Researcher: The target is the chaperone NapD from Gammaproteobacteria, with this sequence: MSLPEAHISSLLVQVSPEHLSQTQELILEFKEAEIYGVSEVGKIVVVLETQTEGFISDIIGKISDMPGVLGATMVYHQIDSEPTESAESTNLPPYKKECVSEEQV

The starting antibody Fv, numbered sequentially along each chain, is: VH: EVQLVESGGGLVQPDGSLRLSCAVSGYTDFEYRVLNWIRQTPGKGLEWVASVQPFDDTRYNPSVKGRITISRDGSKNTFYLQMNSLRAEDTAVYYCAKTEKLRGSHPFDVWGQGTLVTVSS VL: DIQLTQSPSSLSASVGDRVTITCRASKSLRSFFGNYLNWYQQKPGRAPKLLIYAASNLHSGVPSRFSGSGSGTHFTLTISSLQPEDFATYYCQQGRYDPYTFGQGTKVEIK

Computed backbone of the complex, before any changes:
Amino acid sequence: MSLPEAHISSLLVQVSPEHLSQTQELILEFKEAEIYGVSEVGKIVVVLETQTEGFISDIIGKISDMPGVLGATMVYHQIDSEPTESAESTNLPPYKKECVSEEQV
Amino acid sequence: EVQLVESGGGLVQPDGSLRLSCAVSGYTDFEYRVLNWIRQTPGKGLEWVASVQPFDDTRYNPSVKGRITISRDGSKNTFYLQMNSLRAEDTAVYYCAKTEKLRGSHPFDVWGQGTLVTVSS
Amino acid sequence: DIQLTQSPSSLSASVGDRVTITCRASKSLRSFFGNYLNWYQQKPGRAPKLLIYAASNLHSGVPSRFSGSGSGTHFTLTISSLQPEDFATYYCQQGRYDPYTFGQGTKVEIK
Repeated sequence: MSLPEAHISSLLVQVSPEHLSQTQELILEFKEAEIYGVSEVGKIVVVLETQTEGFISDIIGKISDMPGVLGATMVYHQIDSEPTESAESTNLPPYKKECVSEEQV
Repeated sequence: EVQLVESGGGLVQPDGSLRLSCAVSGYTDFEYRVLNWIRQTPGKGLEWVASVQPFDDTRYNPSVKGRITISRDGSKNTFYLQMNSLRAEDTAVYYCAKTEKLRGSHPFDVWGQGTLVTVSS
Repeated sequence: DIQLTQSPSSLSASVGDRVTITCRASKSLRSFFGNYLNWYQQKPGRAPKLLIYAASNLHSGVPSRFSGSGSGTHFTLTISSLQPEDFATYYCQQGRYDPYTFGQGTKVEIK
């Protein structure tokens, strides 16, 4: 059964610089996750959209277990109690940046 | 380059069992990757069957839950579809496919060539 | 389950024609990250090939004559100038809700 609410969370992921590219690829394997910011010193801003708060904790734990990840911390959490069925209700969090793939260019 | 190769298809009797394999090459960190089975019939078209998620979480189409199990073996870079209690409606070409990590959709970007499963007496 | 209905189910067109295929979803596919609607091309005897992801983004290696648009529940795939190699069946697919679902397909025949 799906819940009527959506959880929007932002994570700050710290990773060793040599694992930065790998970690981005692995984070994006989570269907709930998108990358909104990356720094060359190993900080990744990840935004999650989940159906329950429990999925957030599970994903944080899994990201923390990835090679080279020093930590993953939720820095923002918003609950949308009436998730939209239409296009006009979607908002981006304040952390949004064009990021992903810079090191691939 | 990621490549996926299915095997294990064939003819099986109703209520029988069959295990499909998908050998994956060109993919590192296999245990974290999302891998999928999708099947196709002339009458029903394309149907997503199951996915293995990072750290071996699994997701299933409700139409097959309880009869079909997806799993993976990181030591062999292979994942599997175990199908039990097979019915005529399970006759299809089965594809394995990877999820692409493109923002905003996670499509299926690389597919195997398919393996045919036929359920008939 | 989210139903995706494609229109038309089939069409015949000449080389050079503009072709438009629509996909209607029974529930909005828009999420916080955008629209979870993808388009695939499938030729006989072959696996599907990704064309468009997230409603409007052209996948790498796909000719620029293909484009996608729409949001929410209504989406279109357009082939601006049909070529002989575009004879195929086209599918839309949603990735927002479990189970992931595909449209019934649109067969494009070249006259």

Modeller: All structures and outcomes here are computed predictions, untested by experiment.

Researcher: What happens with heavy Arg33 to Glu? This CDR-H1 arginine forms salt bridges with Glu25 and Glu29 on a target helix.

Modeller: The calculation strongly disfavors it, so the starting design stays. No reliable binding pose emerges. Reversing the charge probably replaces attraction to those glutamates with repulsion.

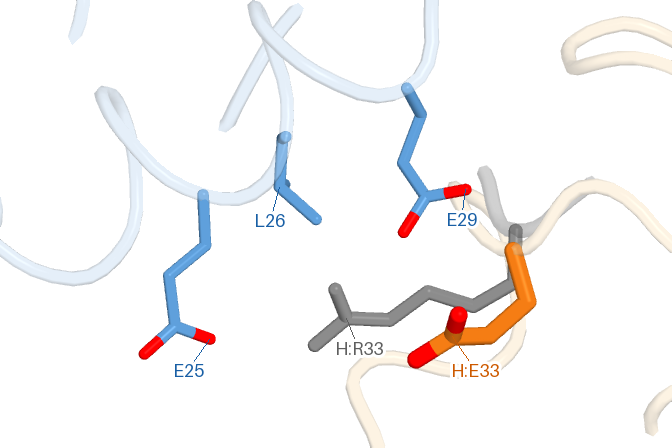
Heavy Arg33 to Glu is overlaid on the earlier pose near target Glu25 and Glu29, with the old side chain gray, the new one orange and target residues blue. Only one of the repeated predictions is pictured each time, with dashes for its possible hydrogen bonds; a bond that most other predictions lack is treated as absent in the text.

Researcher: In CDR-L1, light Phe33 lies against target strand residues Ala33, Glu34, Tyr36, Val47, Leu48 and Glu49. How does light Phe33 to Ile fare?

Modeller: It is predicted to destabilize the complex greatly and is dropped. The antibody cannot be placed with confidence. Isoleucine is also hydrophobic, but its shorter, branched shape likely cannot cover this surface as a flat ring does.

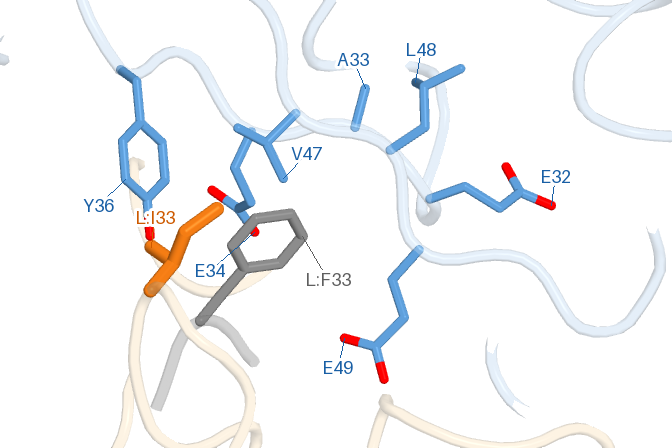
Light Phe33 to Ile is shown with target Glu34, Tyr36, Val47 and Glu49.

Researcher: What about heavy Ser105 to Val, at a CDR-H3 position with no consistent target contact?

Modeller: That variant outperforms the start in silico and becomes the best design so far. Valine makes no consistent contact either, but its surroundings change. Heavy Lys101 gains a salt bridge to target Glu34 and a hydrogen bond to the backbone of target Ala33, while the light Gly95 backbone bonds to target Lys31. Heavy Arg103 lets go of target Glu34 and Ile35. Valine may act indirectly by reshaping the loop.

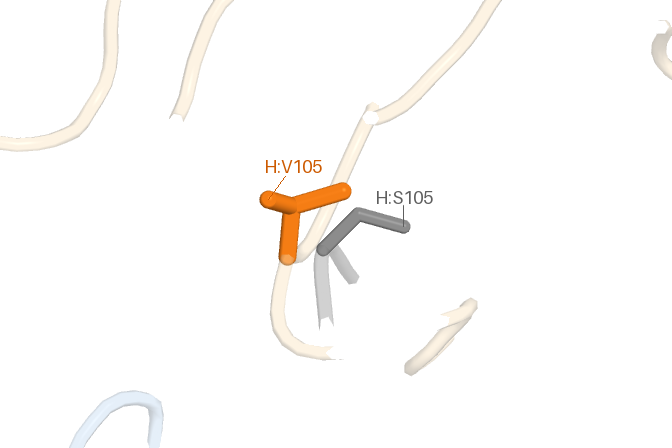
Heavy Ser105 to Val is shown with no target residue close enough to draw.

Researcher: With Val105 carried forward, consider heavy Phe55 to Trp in CDR-H2. The phenylalanine rests against target helix residues Lys62 and Asp65.

Modeller: This is predicted to be harmful, so phenylalanine stays. Tryptophan keeps those neighbors and also reaches target Phe30 and Met66. The contacts alone do not explain the setback.

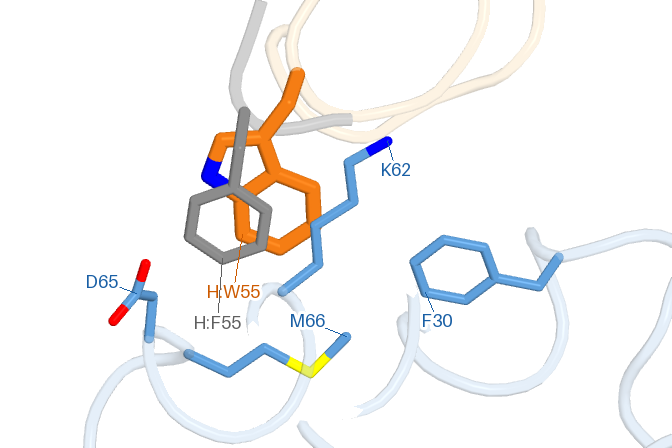
Heavy Phe55 to Trp is shown with target Phe30, Lys62, Asp65 and Met66.

Researcher: Suppose heavy Asp57 to Thr is paired with light Arg30 to Ile. The aspartate forms a salt bridge with target Lys62, close to the like-charged target Asp58, and the arginine touches target Glu85.

Modeller: The pair underperforms badly in silico, and neither mutation is kept. There is no dependable pose to inspect. Losing the salt bridge is a plausible cause, but the two effects cannot be separated here.

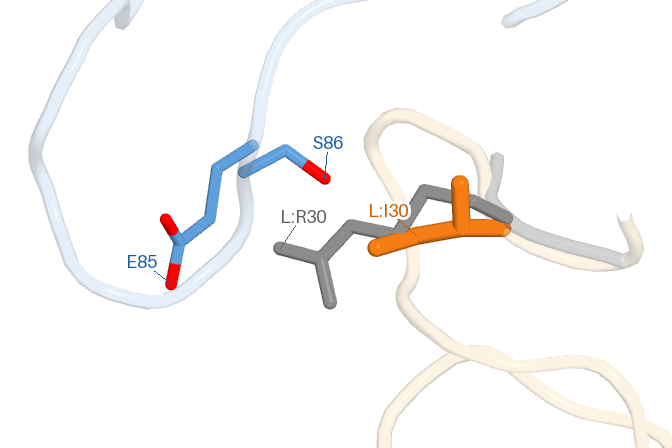
Light Arg30 to Ile is overlaid on the earlier pose beside target Glu85 and Ser86.

Researcher: Heavy Asp29, in CDR-H1, hydrogen bonds to target Gln22 and leans on both it and target Leu26. What does heavy Asp29 to Ser do?

Modeller: It is predicted to be harmless but offers no gain, so aspartate remains. Serine keeps the hydrogen bond without the packing, and heavy Lys101 gains a bond to the backbone of target Lys31. A small polar group seems sufficient.

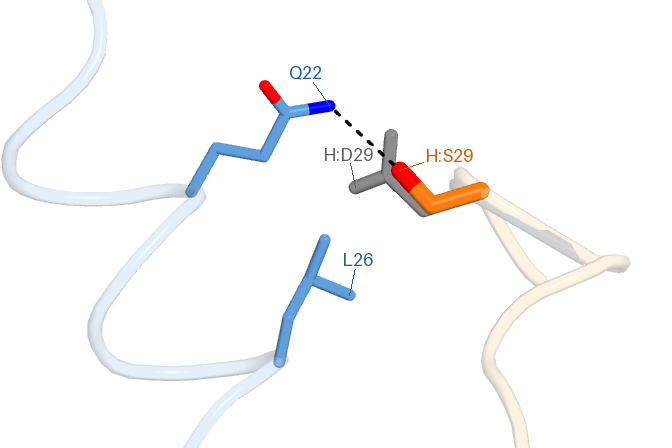
Heavy Asp29 to Ser is shown with target Gln22 and Leu26.

Researcher: And light Asp98 to Tyr? That CDR-L3 aspartate makes a salt bridge with Lys31 in a target loop.

Modeller: The calculation has no real preference, and the mutation is not adopted. Tyrosine lies against target Lys31 instead, while heavy Arg59 loses both its proximity to that lysine and a salt bridge to target Glu32. New packing and reduced repulsion may offset the lost charge pairs.

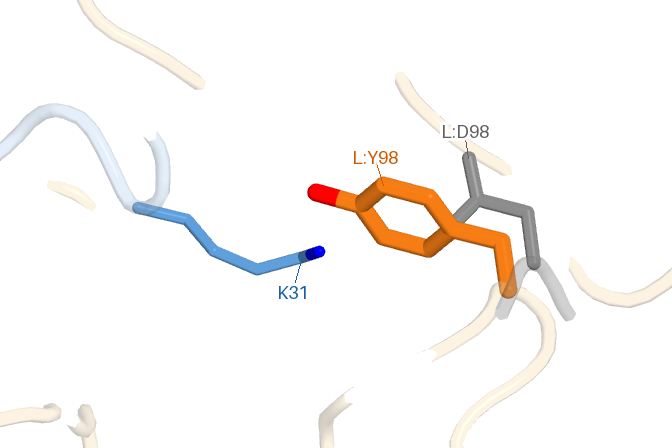
Light Asp98 to Tyr is shown beside target Lys31.

Researcher: What of heavy Arg59 to Tyr? In the best design so far, this CDR-H2 arginine pairs with target Glu32 but sits near the positive target Lys31.

Modeller: It performs about equally in silico, so arginine stays. Tyrosine finds no lasting contact. Heavy Pro54 and Phe55 gain packing on target Glu29 and Phe30 respectively, while light Phe33 loses target Ala33, and light Gly95 and Tyr100 lose target Lys31. These changes may roughly cancel.

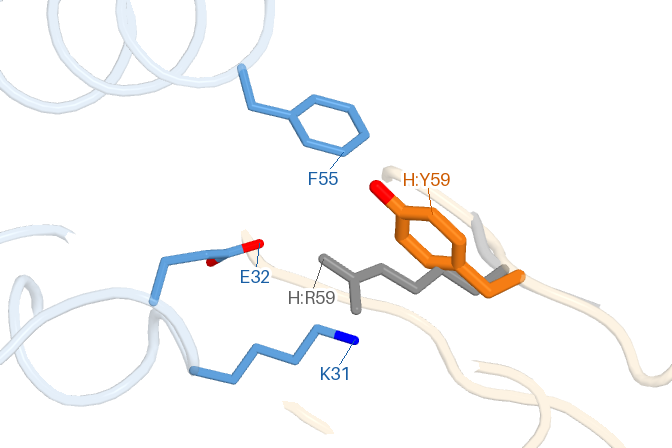
Heavy Arg59 to Tyr is shown with target Lys31, Glu32 and Phe55.

Researcher: How about light Arg30 to Phe, where the CDR-L1 arginine touches Glu85 in a target loop?

Modeller: The predicted effect is neutral, and the design is unchanged. Phenylalanine rests against target Thr84 and Glu85, and heavy Arg59 loses its salt bridge to target Glu32. Light position 30 apparently does not require a positive charge.

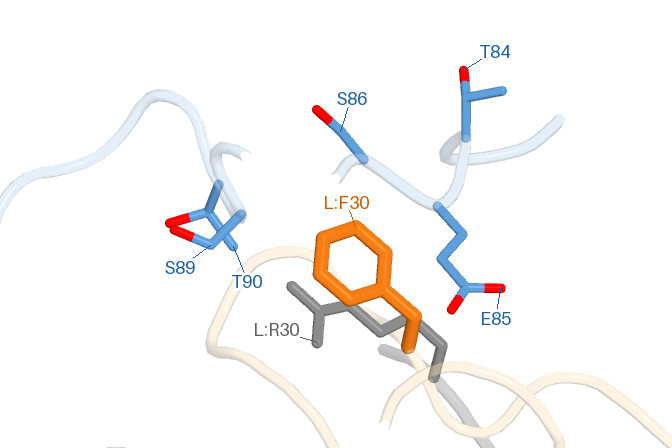
Light Arg30 to Phe is shown with target Thr84, Glu85 and Ser86.

Researcher: Heavy His106, in CDR-H3, hydrogen bonds to the backbone of target Leu28 and contacts target Lys31. What follows from heavy His106 to Trp?

Modeller: It is predicted to be very harmful and is discarded. The prediction settles on no convincing arrangement. The fused rings of tryptophan may be too bulky for a spot so near the target backbone.

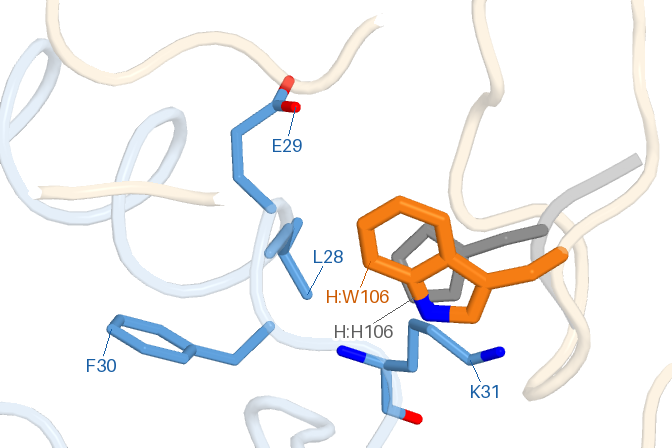
Heavy His106 to Trp is shown with target Leu28, Glu29, Phe30 and Lys31.

Researcher: Light Arg96, in CDR-L3, has a salt bridge with target Glu49. How does light Arg96 to Tyr compare?

Modeller: It is favored by the calculation and joins the best design so far. Tyrosine lies against target Glu49 and hydrogen bonds to it, while its backbone bonds to target Lys31. Heavy Lys101 gains a bond to that lysine's backbone, and light Phe33 loses touch with target Leu48. The benefit could come from the new contacts or from removing a positive charge near target Lys31.

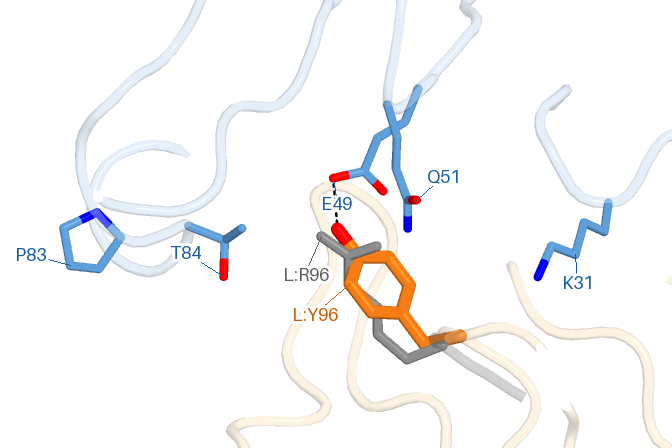
Light Arg96 to Tyr is shown with target Lys31, Glu49 and Gln51.

Researcher: Then what about light Tyr96 to Asn, given the tyrosine's bonds to target Lys31 and Glu49?

Modeller: The two are about level in silico, and tyrosine is retained. Asparagine only grazes target Lys31, while light Phe32 gains contact with target Thr90. This suggests that removing arginine matters more than the particular bonds tyrosine makes.

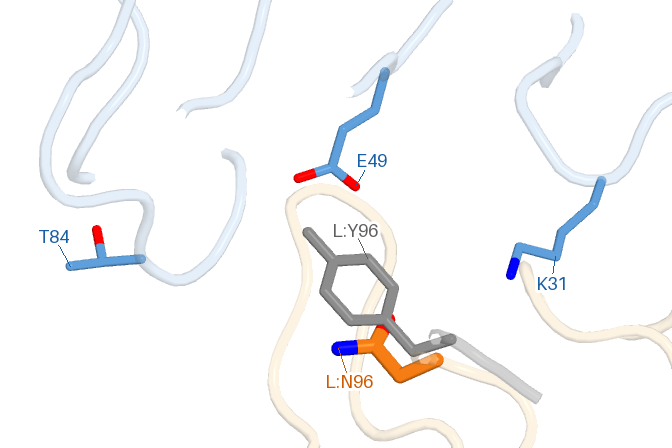
Light Tyr96 to Asn is shown with target Lys31, Glu49 and Thr84.

Researcher: In CDR-H1, heavy Tyr32 sits against target Leu26 and Pro67. What is the outcome of heavy Tyr32 to Trp?

Modeller: The mutation is predicted to destabilize the complex, so tyrosine stays. Tryptophan adds target Met66 to those contacts, and light Tyr36 gains a hydrogen bond to the backbone of target Lys31. Those additions do not account for the result, though the larger ring may fit less comfortably.

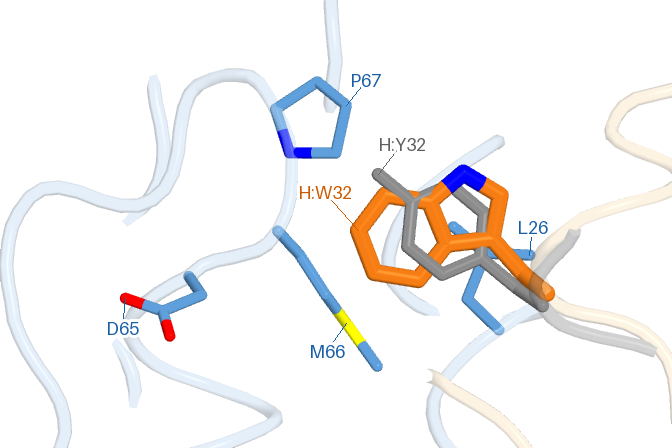
Heavy Tyr32 to Trp is shown with target Leu26, Met66 and Pro67.

Researcher: Take heavy Arg59 to Tyr together with light Tyr100 to Leu. The arginine pairs with target Glu32 near target Lys31, and the CDR-L3 tyrosine lies against that lysine.

Modeller: The combination is disfavored by the calculation and set aside. Heavy Tyr59 just brushes the target's Phe55, light Leu100 hardly reaches target Lys31, and light Tyr96 loses its backbone bond to that lysine. Since the heavy mutation alone is neutral in an earlier design, suspicion falls on losing the light Tyr100 ring, although a joint effect is possible.

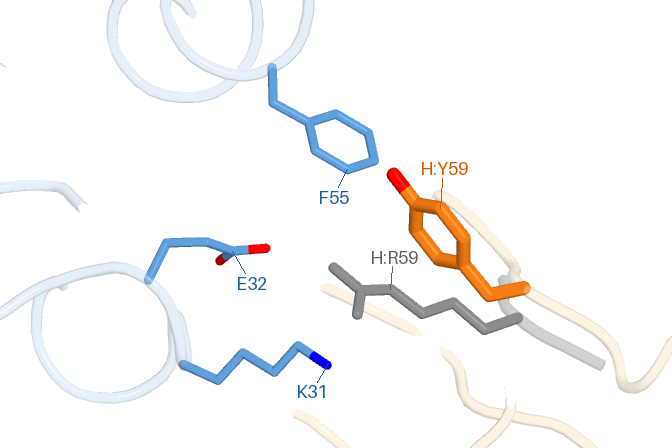
Heavy Arg59 to Tyr is shown near target Lys31, Glu32 and Phe55.

Researcher: What about heavy Glu100 to Lys with heavy His106 to Phe, both in CDR-H3? The glutamate has no regular target contact. The histidine bonds to the backbone of target Leu28 and now touches target Glu29, Phe30 and Lys31.

Modeller: Together they are predicted to be helpful, and both are carried forward. Heavy Lys100 only skims target Val105, while heavy Phe106 rests on target Glu29 and Lys31. Heavy Lys101 switches a hydrogen bond from the backbone of target Lys31 to that of target Leu28, and heavy Pro54 gains contact with target Glu29. A single ring may fit where tryptophan does not, and lysine may suit this acidic target, but neither mutation can be credited alone.

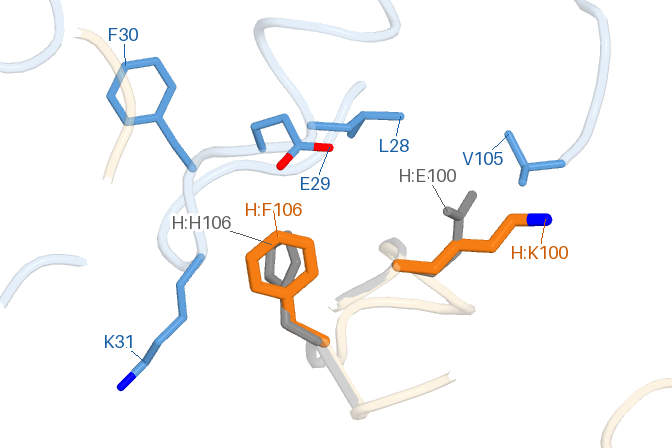
Heavy His106 to Phe and heavy Glu100 to Lys are shown with target Leu28, Glu29, Lys31 and Val105.

Researcher: Heavy Lys101 now bonds to the backbones of target Leu28, Phe30 and Ala33 and lies against target Leu28 and Glu34. Light Asp98 pairs with target Lys31. How do heavy Lys101 to Trp and light Asp98 to Ser fare together?

Modeller: They are predicted to destabilize the complex severely, and both are rejected. No trustworthy pose results. Tryptophan cannot reproduce the way lysine's amino group bonds to several backbone oxygens, which may be the main problem, but the lost light chain salt bridge could contribute.

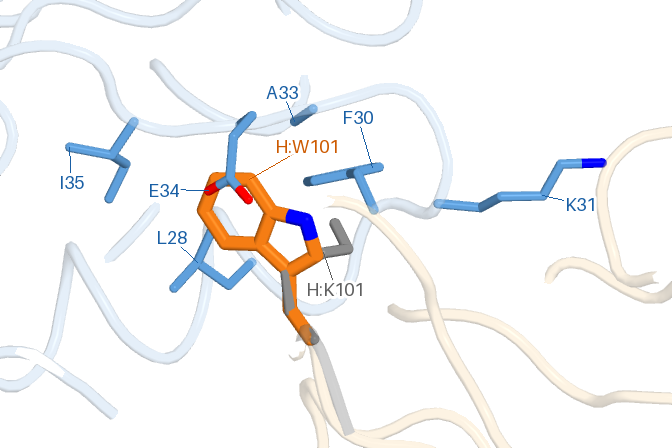
Heavy Lys101 to Trp is overlaid on the earlier pose with target Leu28, Phe30, Ala33 and Glu34.

Researcher: And heavy Arg33 to Lys with light Gly34 to Pro? The arginine bridges to target Glu25 and Glu29, while the CDR-L1 glycine has no persistent target contact.

Modeller: This variant underperforms in silico and is not kept. Lysine touches target Glu29 without either salt bridge, and proline makes no regular contact. Heavy Lys101 loses its packing and heavy Gly104 its backbone bond at target Glu34, and light Phe32 loses packing on target Glu49. Lysine may lack arginine's reach, or proline may distort its loop; the variant does not distinguish these.

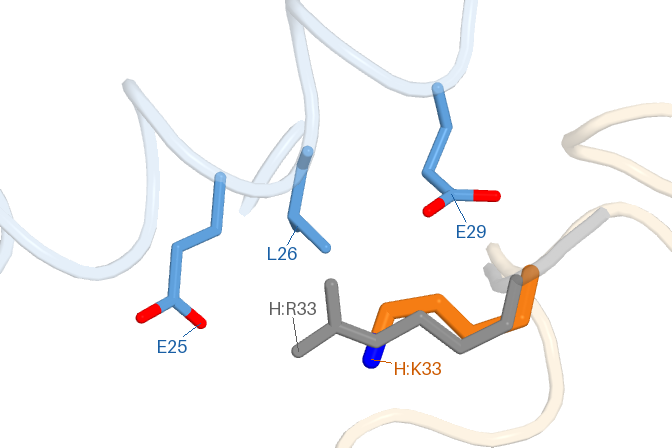
Heavy Arg33 to Lys is shown with target Glu25, Leu26 and Glu29.

Researcher: What does heavy Gly104 to Leu do? The backbone of this CDR-H3 glycine hydrogen bonds to target Glu34.

Modeller: The calculation disfavors it, so glycine remains. Leucine presses against target Glu34 without that bond. Heavy Lys101 trades its bond to the backbone of target Leu28 for one to that of target Lys31, and light Ser31 gains a bond to target Glu49. Glycine probably allows a close backbone approach that a bulky side chain hinders.

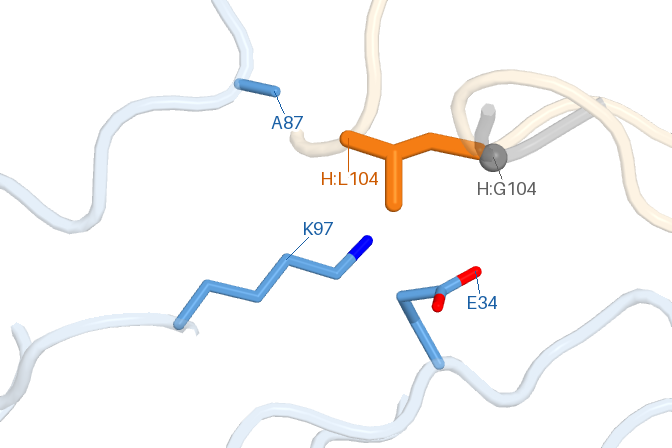
Heavy Gly104 to Leu is shown with target Glu34, Ala87 and Lys97.

Researcher: Which design is best overall?

Modeller: The one carrying heavy Glu100 to Lys, Ser105 to Val and His106 to Phe, plus light Arg96 to Tyr. It far outperforms the start in silico, and its interface is predicted with confidence. Its sequence is: VH: EVQLVESGGGLVQPDGSLRLSCAVSGYTDFEYRVLNWIRQTPGKGLEWVASVQPFDDTRYNPSVKGRITISRDGSKNTFYLQMNSLRAEDTAVYYCAKTKKLRGVFPFDVWGQGTLVTVSS VL: DIQLTQSPSSLSASVGDRVTITCRASKSLRSFFGNYLNWYQQKPGRAPKLLIYAASNLHSGVPSRFSGSGSGTHFTLTISSLQPEDFATYYCQQGYYDPYTFGQGTKVEIK

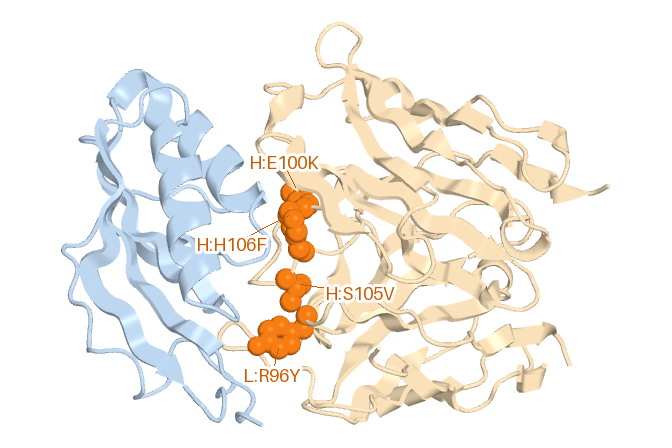
The whole final complex is shown with the target pale blue, the binder pale orange and side chains that differ from the start as orange spheres.

Researcher: What does this target want from a binder?

Modeller: The predictions favor arginine at heavy 33 facing target Glu25 and Glu29, and a flat aromatic ring at light 33 that covers the target strands alongside light Phe32. In CDR-H3, they favor glycine at heavy 104 for a backbone bond and valine at heavy 105, apparently for loop shape. Heavy Lys100 and Phe106 are favored as a pair. Heavy Lys101, bonding to the target backbone, and heavy Asp57, paired with target Lys62, look worth keeping, though neither is changed alone.

Around target Lys31 and Glu49, the predictions prefer an uncharged polar residue to arginine at light 96, and probably a ring at light 100. Heavy 29 and 59 and light 30 and 98 each tolerate a substitution. The calculation argues against a negative charge at heavy 33, isoleucine at light 33, bulk at heavy 104, and tryptophan at heavy 32, 55 or 106, where single rings are preferred even when a larger one touches more of the target.